Interviewer: The target is the sporulation protein YabP: MEHSISLKDRSNLVISGVDHIYSFNDKRVELLTSAGRLIVEGEGLDMNKLNLEESIISVEGTVNSINYAKDKKPEEKFFKKVFK

The starting nanobody, numbered sequentially, is: QVQLVESGGGLVQAGGSLRLSCAVSGRSVSLATVGWFRQAPGKEREFVAGIFNISGSTYVADSAKGRFTISRDNAKNSVYLQMDSLKPEDTALYYCAAVVMDIPGRSGDVTYDAYWGQGTQVTVSS

Structure prediction before any mutation:
Amino acid sequence: MEHSISLKDRSNLVISGVDHIYSFNDKRVELLTSAGRLIVEGEGLDMNKLNLEESIISVEGTVNSINYAKDKKPEEKFFKKVFK
Amino acid sequence: QVQLVESGGGLVQAGGSLRLSCAVSGRSVSLATVGWFRQAPGKEREFVAGIFNISGSTYVADSAKGRFTISRDNAKNSVYLQMDSLKPEDTALYYCAAVVMDIPGRSGDVTYDAYWGQGTQVTVSS
């Protein structure tokens, strides 16, 4: 599955290719995507659109940073960590 | 309440195939990220393959890559592990496990409850 991000006006972030949501609050969203673990930081973040048919998440708010973590085999790491 | 029941294990000769099933009840399998794990006597439990709830994408551990395939059938509320080219090293008790996503409100954390099946034995003779 192809992963992409689209950020408009630093306030409308659309993320595709999402496998799993680790956590989500008004300052931080942490996702597993087909391109690795993605960390979004900001203020007033609200995940108000989920499109399960297209694996798309829309995040609104002020986006301060978007970072891809340097995990080896992030999918395997996910399964090992979440299923203890 | 969520329950997972594995089936399809058995005795098979090396080079053979088996299809394991993980029947999910209590929740839709489409809301679950499901993993297959295995544990051989005297060894630690290891991850084999998984399927993600949001994308439906799959991941297979290196030890099984090219030989095992995980799939999901929403109509039967089940996840399958197709195991081909079996080796004696694949002998183990195979478990399915699921985390089911509970979507929080506008600003709450996403939470997950983990569920495990009882396991199904796979024995591969040389």

Designer: Every structure and effect here comes from computation, and none from measurement.

Interviewer: Do F52P, S57G and Y59T, all in CDR2, make a better or a worse binder?

Designer: A far worse one, by prediction. The binder's Phe52 lies against the target's Asp19, Leu32, Glu75, Phe78 and Phe79, and its Tyr59 against Glu75 and Glu76, while Ser57 is peripheral. Afterwards there is no reliable binding arrangement. Losing both aromatic rings may be responsible, but the swaps can't be judged separately.

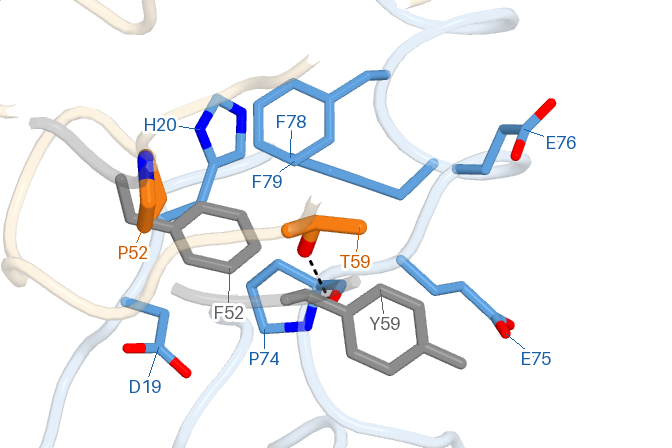
F52P and Y59T near the target's Glu75, Glu76, Phe78 and Phe79, with old side chains gray, new ones orange and target residues blue. Throughout, dashed lines are the polar contacts of just the one model drawn; the description keeps to bonds found in a majority of the models.

Interviewer: Does F52Y alone damage the interface?

Designer: No, predicted binding holds. Tyrosine keeps most of the ring's contacts, reaches the target's Lys73 and hydrogen-bonds to its Glu75. The binder's Asp62 and Arg106 lose their salt bridges, perhaps offsetting that. The starting design remains the incumbent.

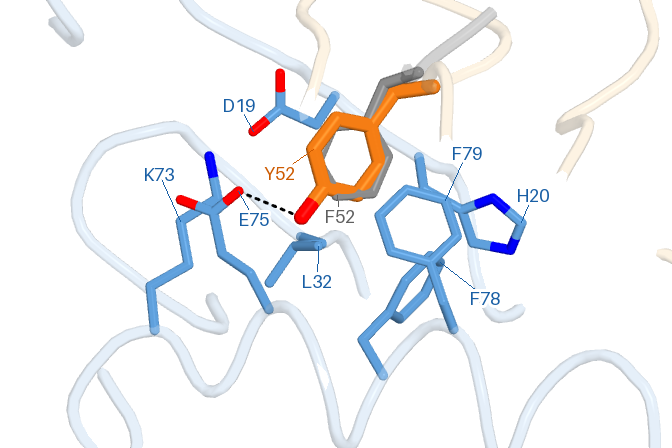
F52Y among the target's Leu32, Lys73, Glu75, Phe78 and Phe79.

Interviewer: Does I54N, in CDR2, enhance binding?

Designer: No, modelled binding is about the same. Ile54 nestles against target residues Val18 to Ile21, with a backbone hydrogen bond to Asp19. Asparagine instead bonds to the backbone of the target's Leu52 in a shifted pose. New CDR3 contacts with the target's Tyr22 and Asn25 may compensate. The swap is dropped.

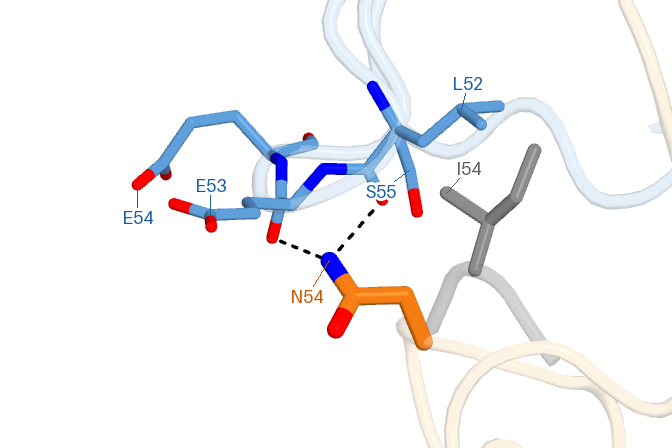
I54N near the target's Leu52 and Glu53, with the old binder laid onto the new pose.

Interviewer: Does V99H, in CDR3, weaken or strengthen the grip?

Designer: It strengthens the predicted grip and gives a new incumbent. Histidine meets the target's Val82 and Phe83, just as valine does. Its larger ring may cover them better, though the contacts alone don't explain the gain.

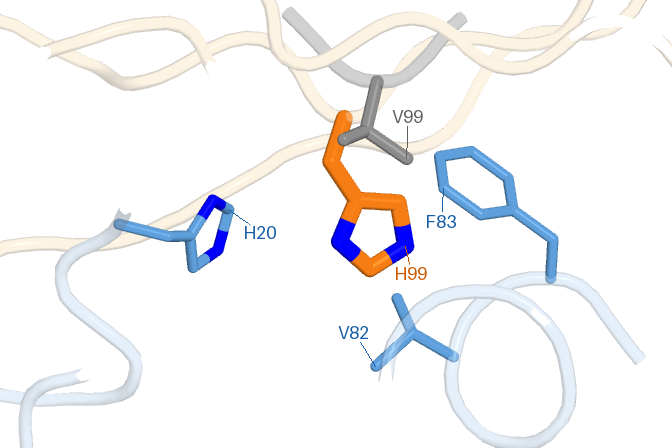
V99H beside the target's Val82 and Phe83.

Interviewer: Is the binder better or worse with T33D, in CDR1?

Designer: Worse, the prediction says. Aspartate keeps threonine's hydrogen bond to the target's His20 and its contact with Phe78, but loses Phe79. A charge probably sits poorly beside those nonpolar rings, so Thr33 stays.

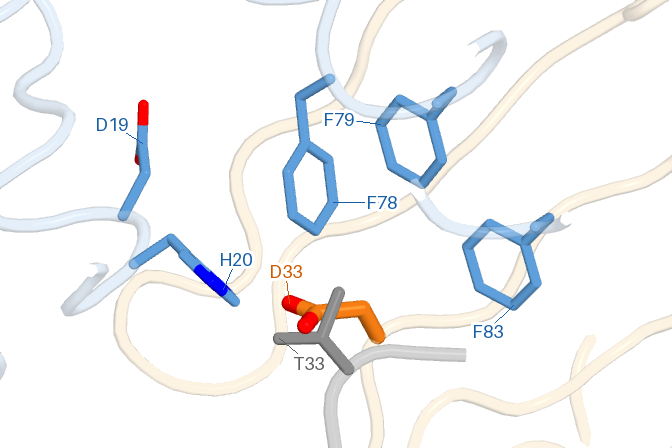
T33D near the target's His20, Phe78 and Phe79.

Interviewer: With His99 in place, does F52Y damage the interface?

Designer: Yes, predicted binding suffers badly, and the incumbent stands. This time tyrosine loses the target's Glu75 without reaching Lys73, and the binder's Asp62 again loses its salt bridge. The hydroxyl may lack a partner, though that hardly explains so large a drop.

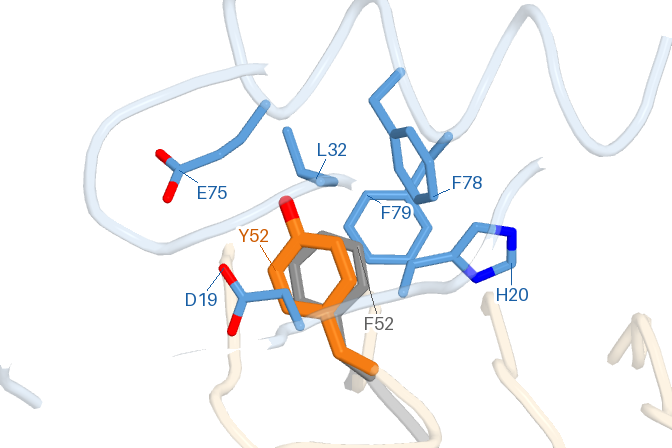
F52Y near the target's Asp19, Leu32, Glu75, Phe78 and Phe79.

Interviewer: Does F52Y enhance binding when joined by N53S in CDR2 and D109G in CDR3?

Designer: No, the set reduces predicted binding and is dropped. Tyr52 trades the target's Glu75 for Lys73, and the Asp62 salt bridge goes. Binder positions 53 and 109 only graze the target before and after, leaving no clear culprit.

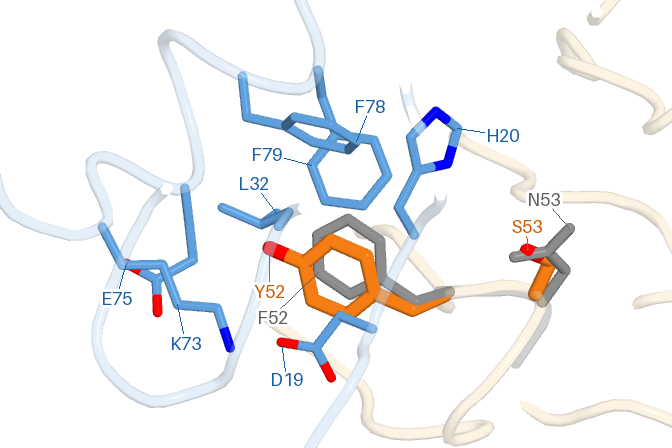
F52Y and N53S near the target's Asp19, His20, Lys73 and Phe78.

Interviewer: Do T33V, F52Y and A114D together weaken or strengthen the grip?

Designer: They strengthen it in the model, and all enter the incumbent. Val33 gives up the hydrogen bond to the target's His20 but touches Phe83 as well as Phe78 and Phe79, a setting suited to a nonpolar side chain. Tyr52 reaches Lys73. In CDR3, where alanine has no lasting contact, Asp114 meets the target's Phe83 and Lys84 and hydrogen-bonds to the Lys84 backbone. This design alone can't divide the credit.

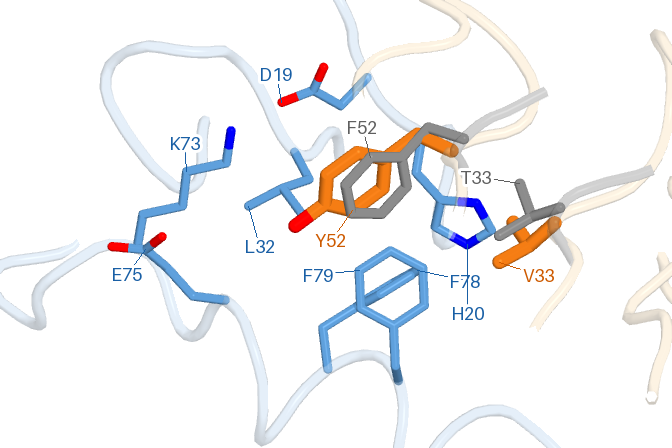
F52Y and T33V near the target's His20, Lys73, Phe78 and Phe79.

Interviewer: Do S30P in CDR1, Y59E and R106V in CDR3 make a better or a worse binder?

Designer: A far worse one, as computed. Glu59 gains a salt bridge to the target's Lys73 but loses tyrosine's contact with Glu76. Positions 30 and 106 are marginal, and CDR3 loses backbone hydrogen bonds to the target's Val82 and Phe24. An acid near Glu75 and Glu76 may be repelled, but no swap is isolated. None is kept.

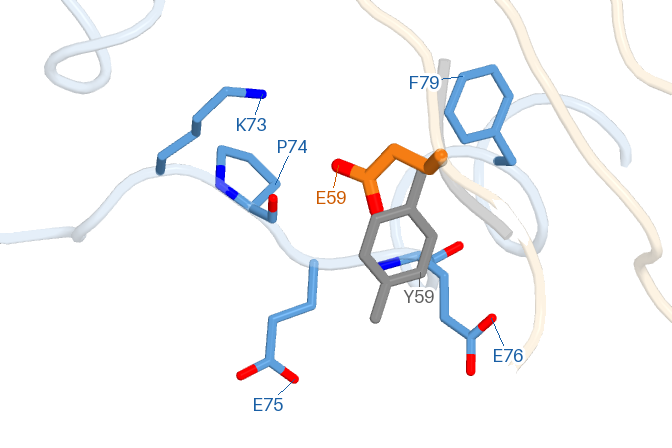
Y59E near the target's Lys73, Glu75, Glu76 and Phe79.

Interviewer: Does G35V, in CDR1, damage the interface?

Designer: Yes, severely, by prediction, so glycine stays. Gly35 only brushes the target's Phe83, whereas valine presses against Phe79 and Phe83. The binder's Asp114 and Trp116 lose their hydrogen bonds to the Lys84 backbone, suggesting that the added bulk displaces the target's tail.

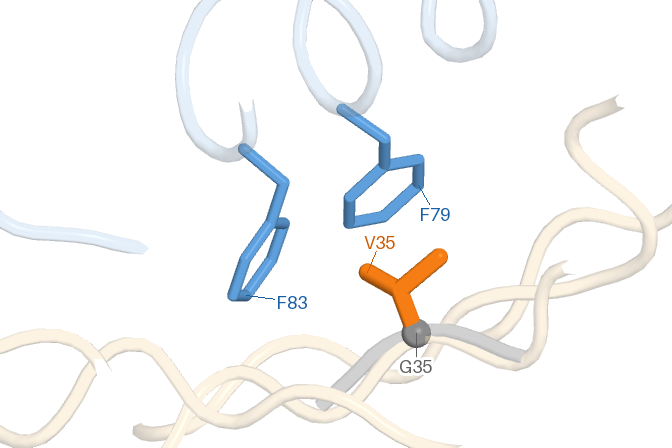
G35V beside the target's Phe79 and Phe83.

Interviewer: Does reverting with Y52F enhance binding?

Designer: No, it reduces modelled binding. Phenylalanine trades the target's Lys73 for Glu75, and the binder's Asp62 comes close to the like-charged Glu76. Tyrosine is kept, and its value evidently depends on the surrounding sequence.

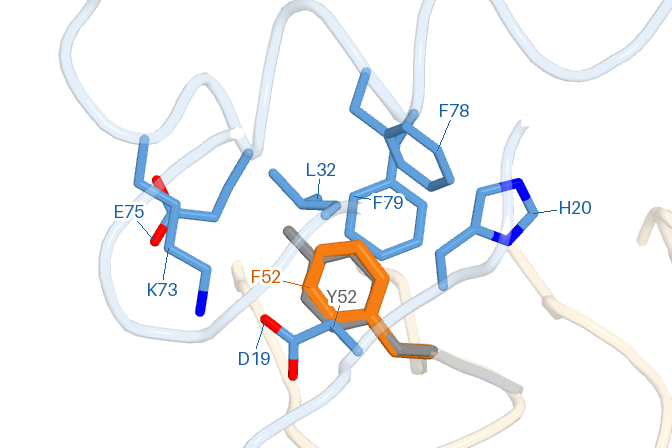
Y52F near the target's Lys73, Glu75, Phe78 and Phe79.

Interviewer: Does I54S weaken or strengthen the grip?

Designer: It greatly weakens the predicted grip, so Ile54 stays. Serine loses the packing along target residues Val18 to Ile21 and the backbone bond to Asp19, and the binder's Ser55 loses contacts too. It seems too small to fill this site and, unlike asparagine earlier, finds no alternative hold.

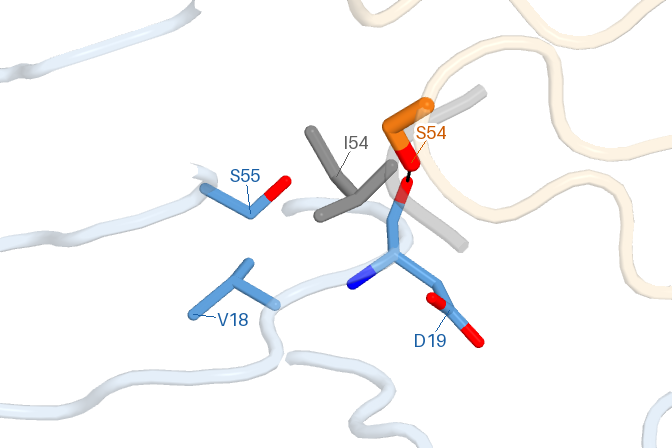
I54S near the target's Val18, Asp19 and Ser55, with the old binder laid onto the new pose.

Interviewer: Is the binder better or worse with H99S?

Designer: Predicted to be worse. In this incumbent, His99 rests against the target's Val82 and Phe83 and hydrogen-bonds to the Val82 backbone. Serine retains only Phe83, probably for lack of reach. Histidine stays.

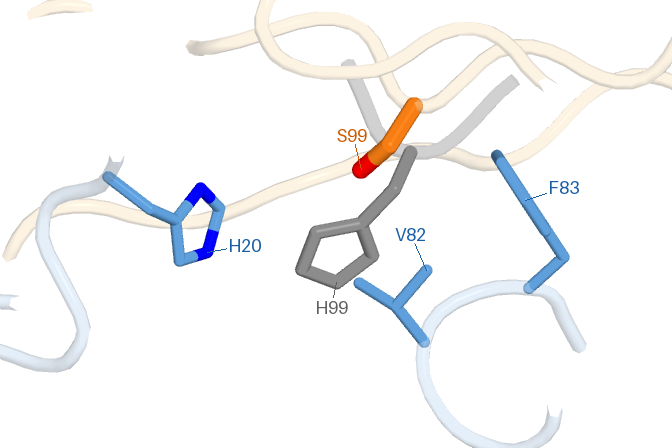
H99S beside the target's Val82 and Phe83.

Interviewer: Does I54L damage the interface?

Designer: No, binding is expected to hold. Leucine keeps the packing along the target's Val18 to Ile21 and the Asp19 backbone bond, and trades the target's Ser55 for Leu50. Similar nonpolar bulk seems to serve equally well. Without a gain, the incumbent stands.

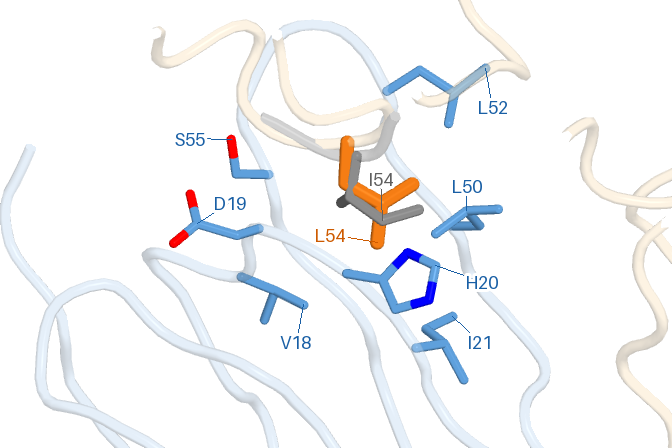
I54L among the target's Val18, Asp19, Ile21, Leu50 and Leu52.

Interviewer: Do N53E, I54R and D109P together enhance binding?

Designer: No, they sharply reduce predicted binding and are dropped. Glu53 loses asparagine's hydrogen bond to the target's His20. Arg54 bonds to the target's Ser55 and Glu53 backbone but abandons most of isoleucine's packing, and Pro109 loses contact with the target's Asn25. Any of these losses could contribute.

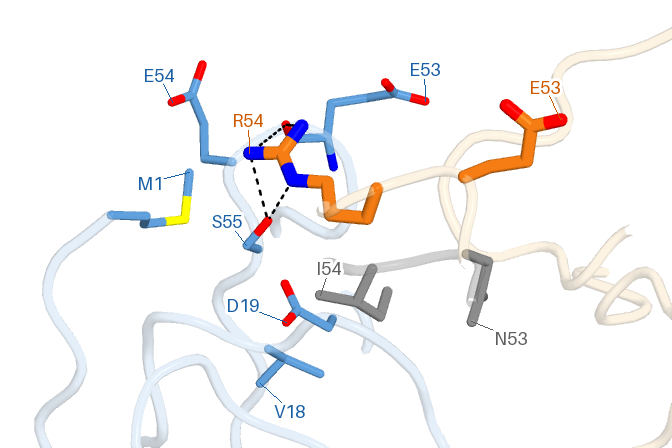
I54R and N53E near the target's Asp19, Glu53 and Ser55, with the old binder laid onto the new pose.

Interviewer: Does G50A, in CDR2, weaken or strengthen the grip?

Designer: It weakens the computed grip greatly. Glycine only skims the target's Phe79, while alanine pushes against it and the binder's Val33 loses Phe78. Even a methyl group appears to crowd that helix. Gly50 stays.

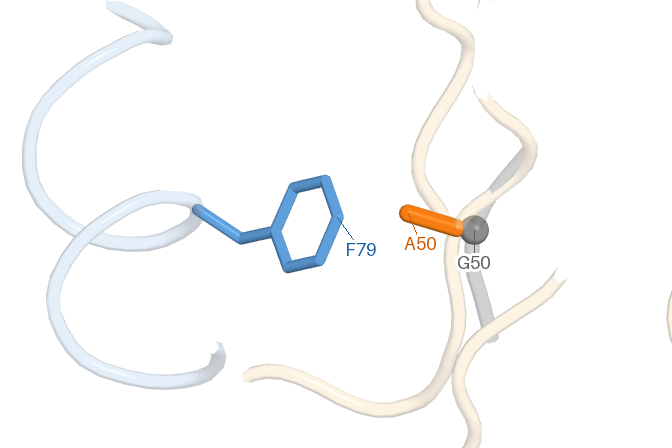
G50A beside the target's Phe79.

Interviewer: Does D114G make a better or a worse binder?

Designer: A far worse one, by prediction, so aspartate is retained. Glycine loses the contacts with the target's Phe83 and Lys84, including the hydrogen bond, and the binder's Trp116 also loses its bond to the Lys84 backbone. Asp114 appears to secure the target's tail, although glycine's flexibility could add to the loss.

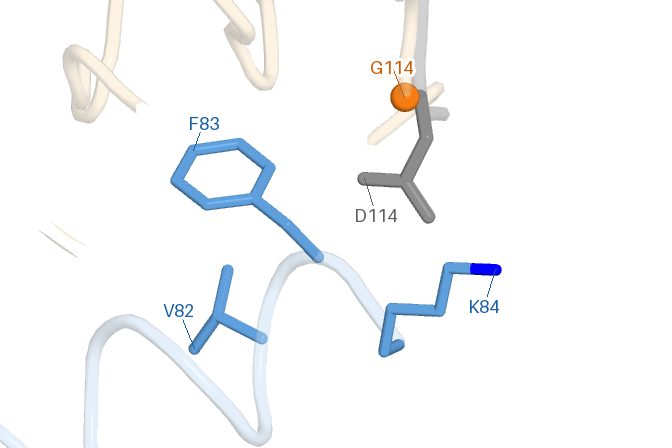
D114G near the target's Val82, Phe83 and Lys84.

Interviewer: Do V34L in CDR1, with D109Y and V110R in CDR3, damage the interface?

Designer: Yes, predicted binding suffers, and the incumbent stands. Position 34 remains marginal, and Tyr109 touches the target's Asn25 as aspartate does. Arg110 keeps the backbone bond to Phe24 but loses valine's contact with Ile21. That nonpolar contact may matter, though the swap isn't tested alone.

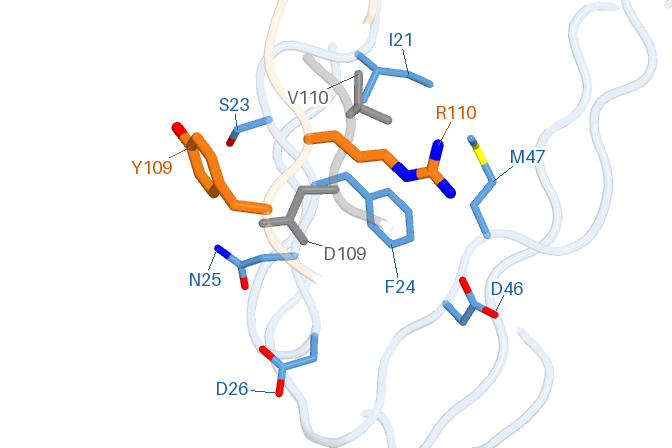
V110R and D109Y near the target's Ile21, Phe24 and Asn25.

Interviewer: Does N53D enhance binding?

Designer: Yes, it enhances predicted binding and joins the incumbent. Aspartate keeps the hydrogen bond to the target's His20 and now also packs against it, although the binder's Val110 loses its backbone bond to Phe24. A carboxylate may be a better partner for histidine at much the same side-chain length.

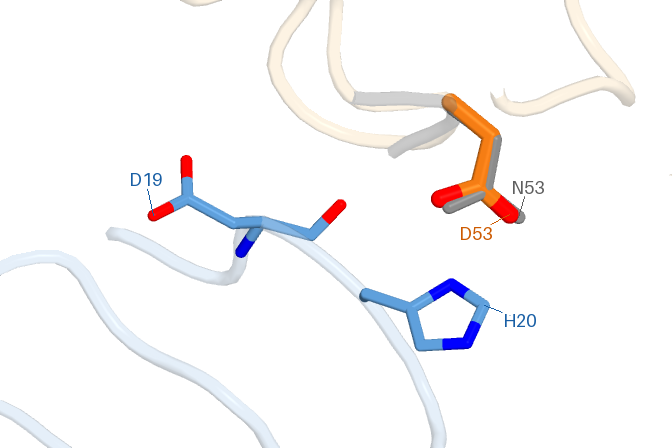
N53D beside the target's Asp19 and His20.

Interviewer: Which design is best overall?

Designer: The one carrying T33V, F52Y, N53D, V99H and A114D. It is predicted to bind far better than the start, with a confidently modelled interface. Its sequence is: QVQLVESGGGLVQAGGSLRLSCAVSGRSVSLAVVGWFRQAPGKEREFVAGIYDISGSTYVADSAKGRFTISRDNAKNSVYLQMDSLKPEDTALYYCAAHVMDIPGRSGDVTYDDYWGQGTQVTVSS

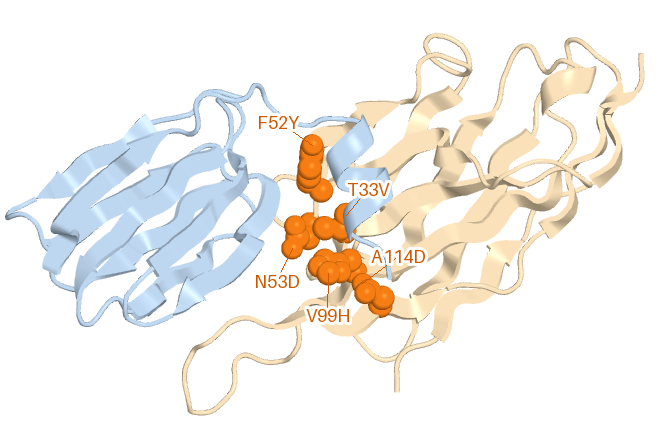
The final complex, target pale blue and binder pale orange, with side chains that differ from the start as orange spheres.

Interviewer: What does this target want from a binder?

Designer: The predictions favor nonpolar cover for the target's Phe78, Phe79 and Phe83, supplied by the binder's Val33, Phe37, Phe47, Tyr59, Trp116 and a ring at 52, where tyrosine wins only in the later background. Glycines at 35 and 50 seem to leave those target rings room.

Along the target's Val18 to Ile21, they favor isoleucine or leucine at binder position 54, with Asp53 and Tyr112 engaging His20 and Ser55 bonding to Asp19. At the target's tail, they favor His99 and Asp114, which hydrogen-bond to the Val82 and Lys84 backbones.

They argue against a side chain at 35 or 50, an acid at 33, serine at 54 or 99, and glycine at 114. An added contact is no gain if it crowds out existing ones.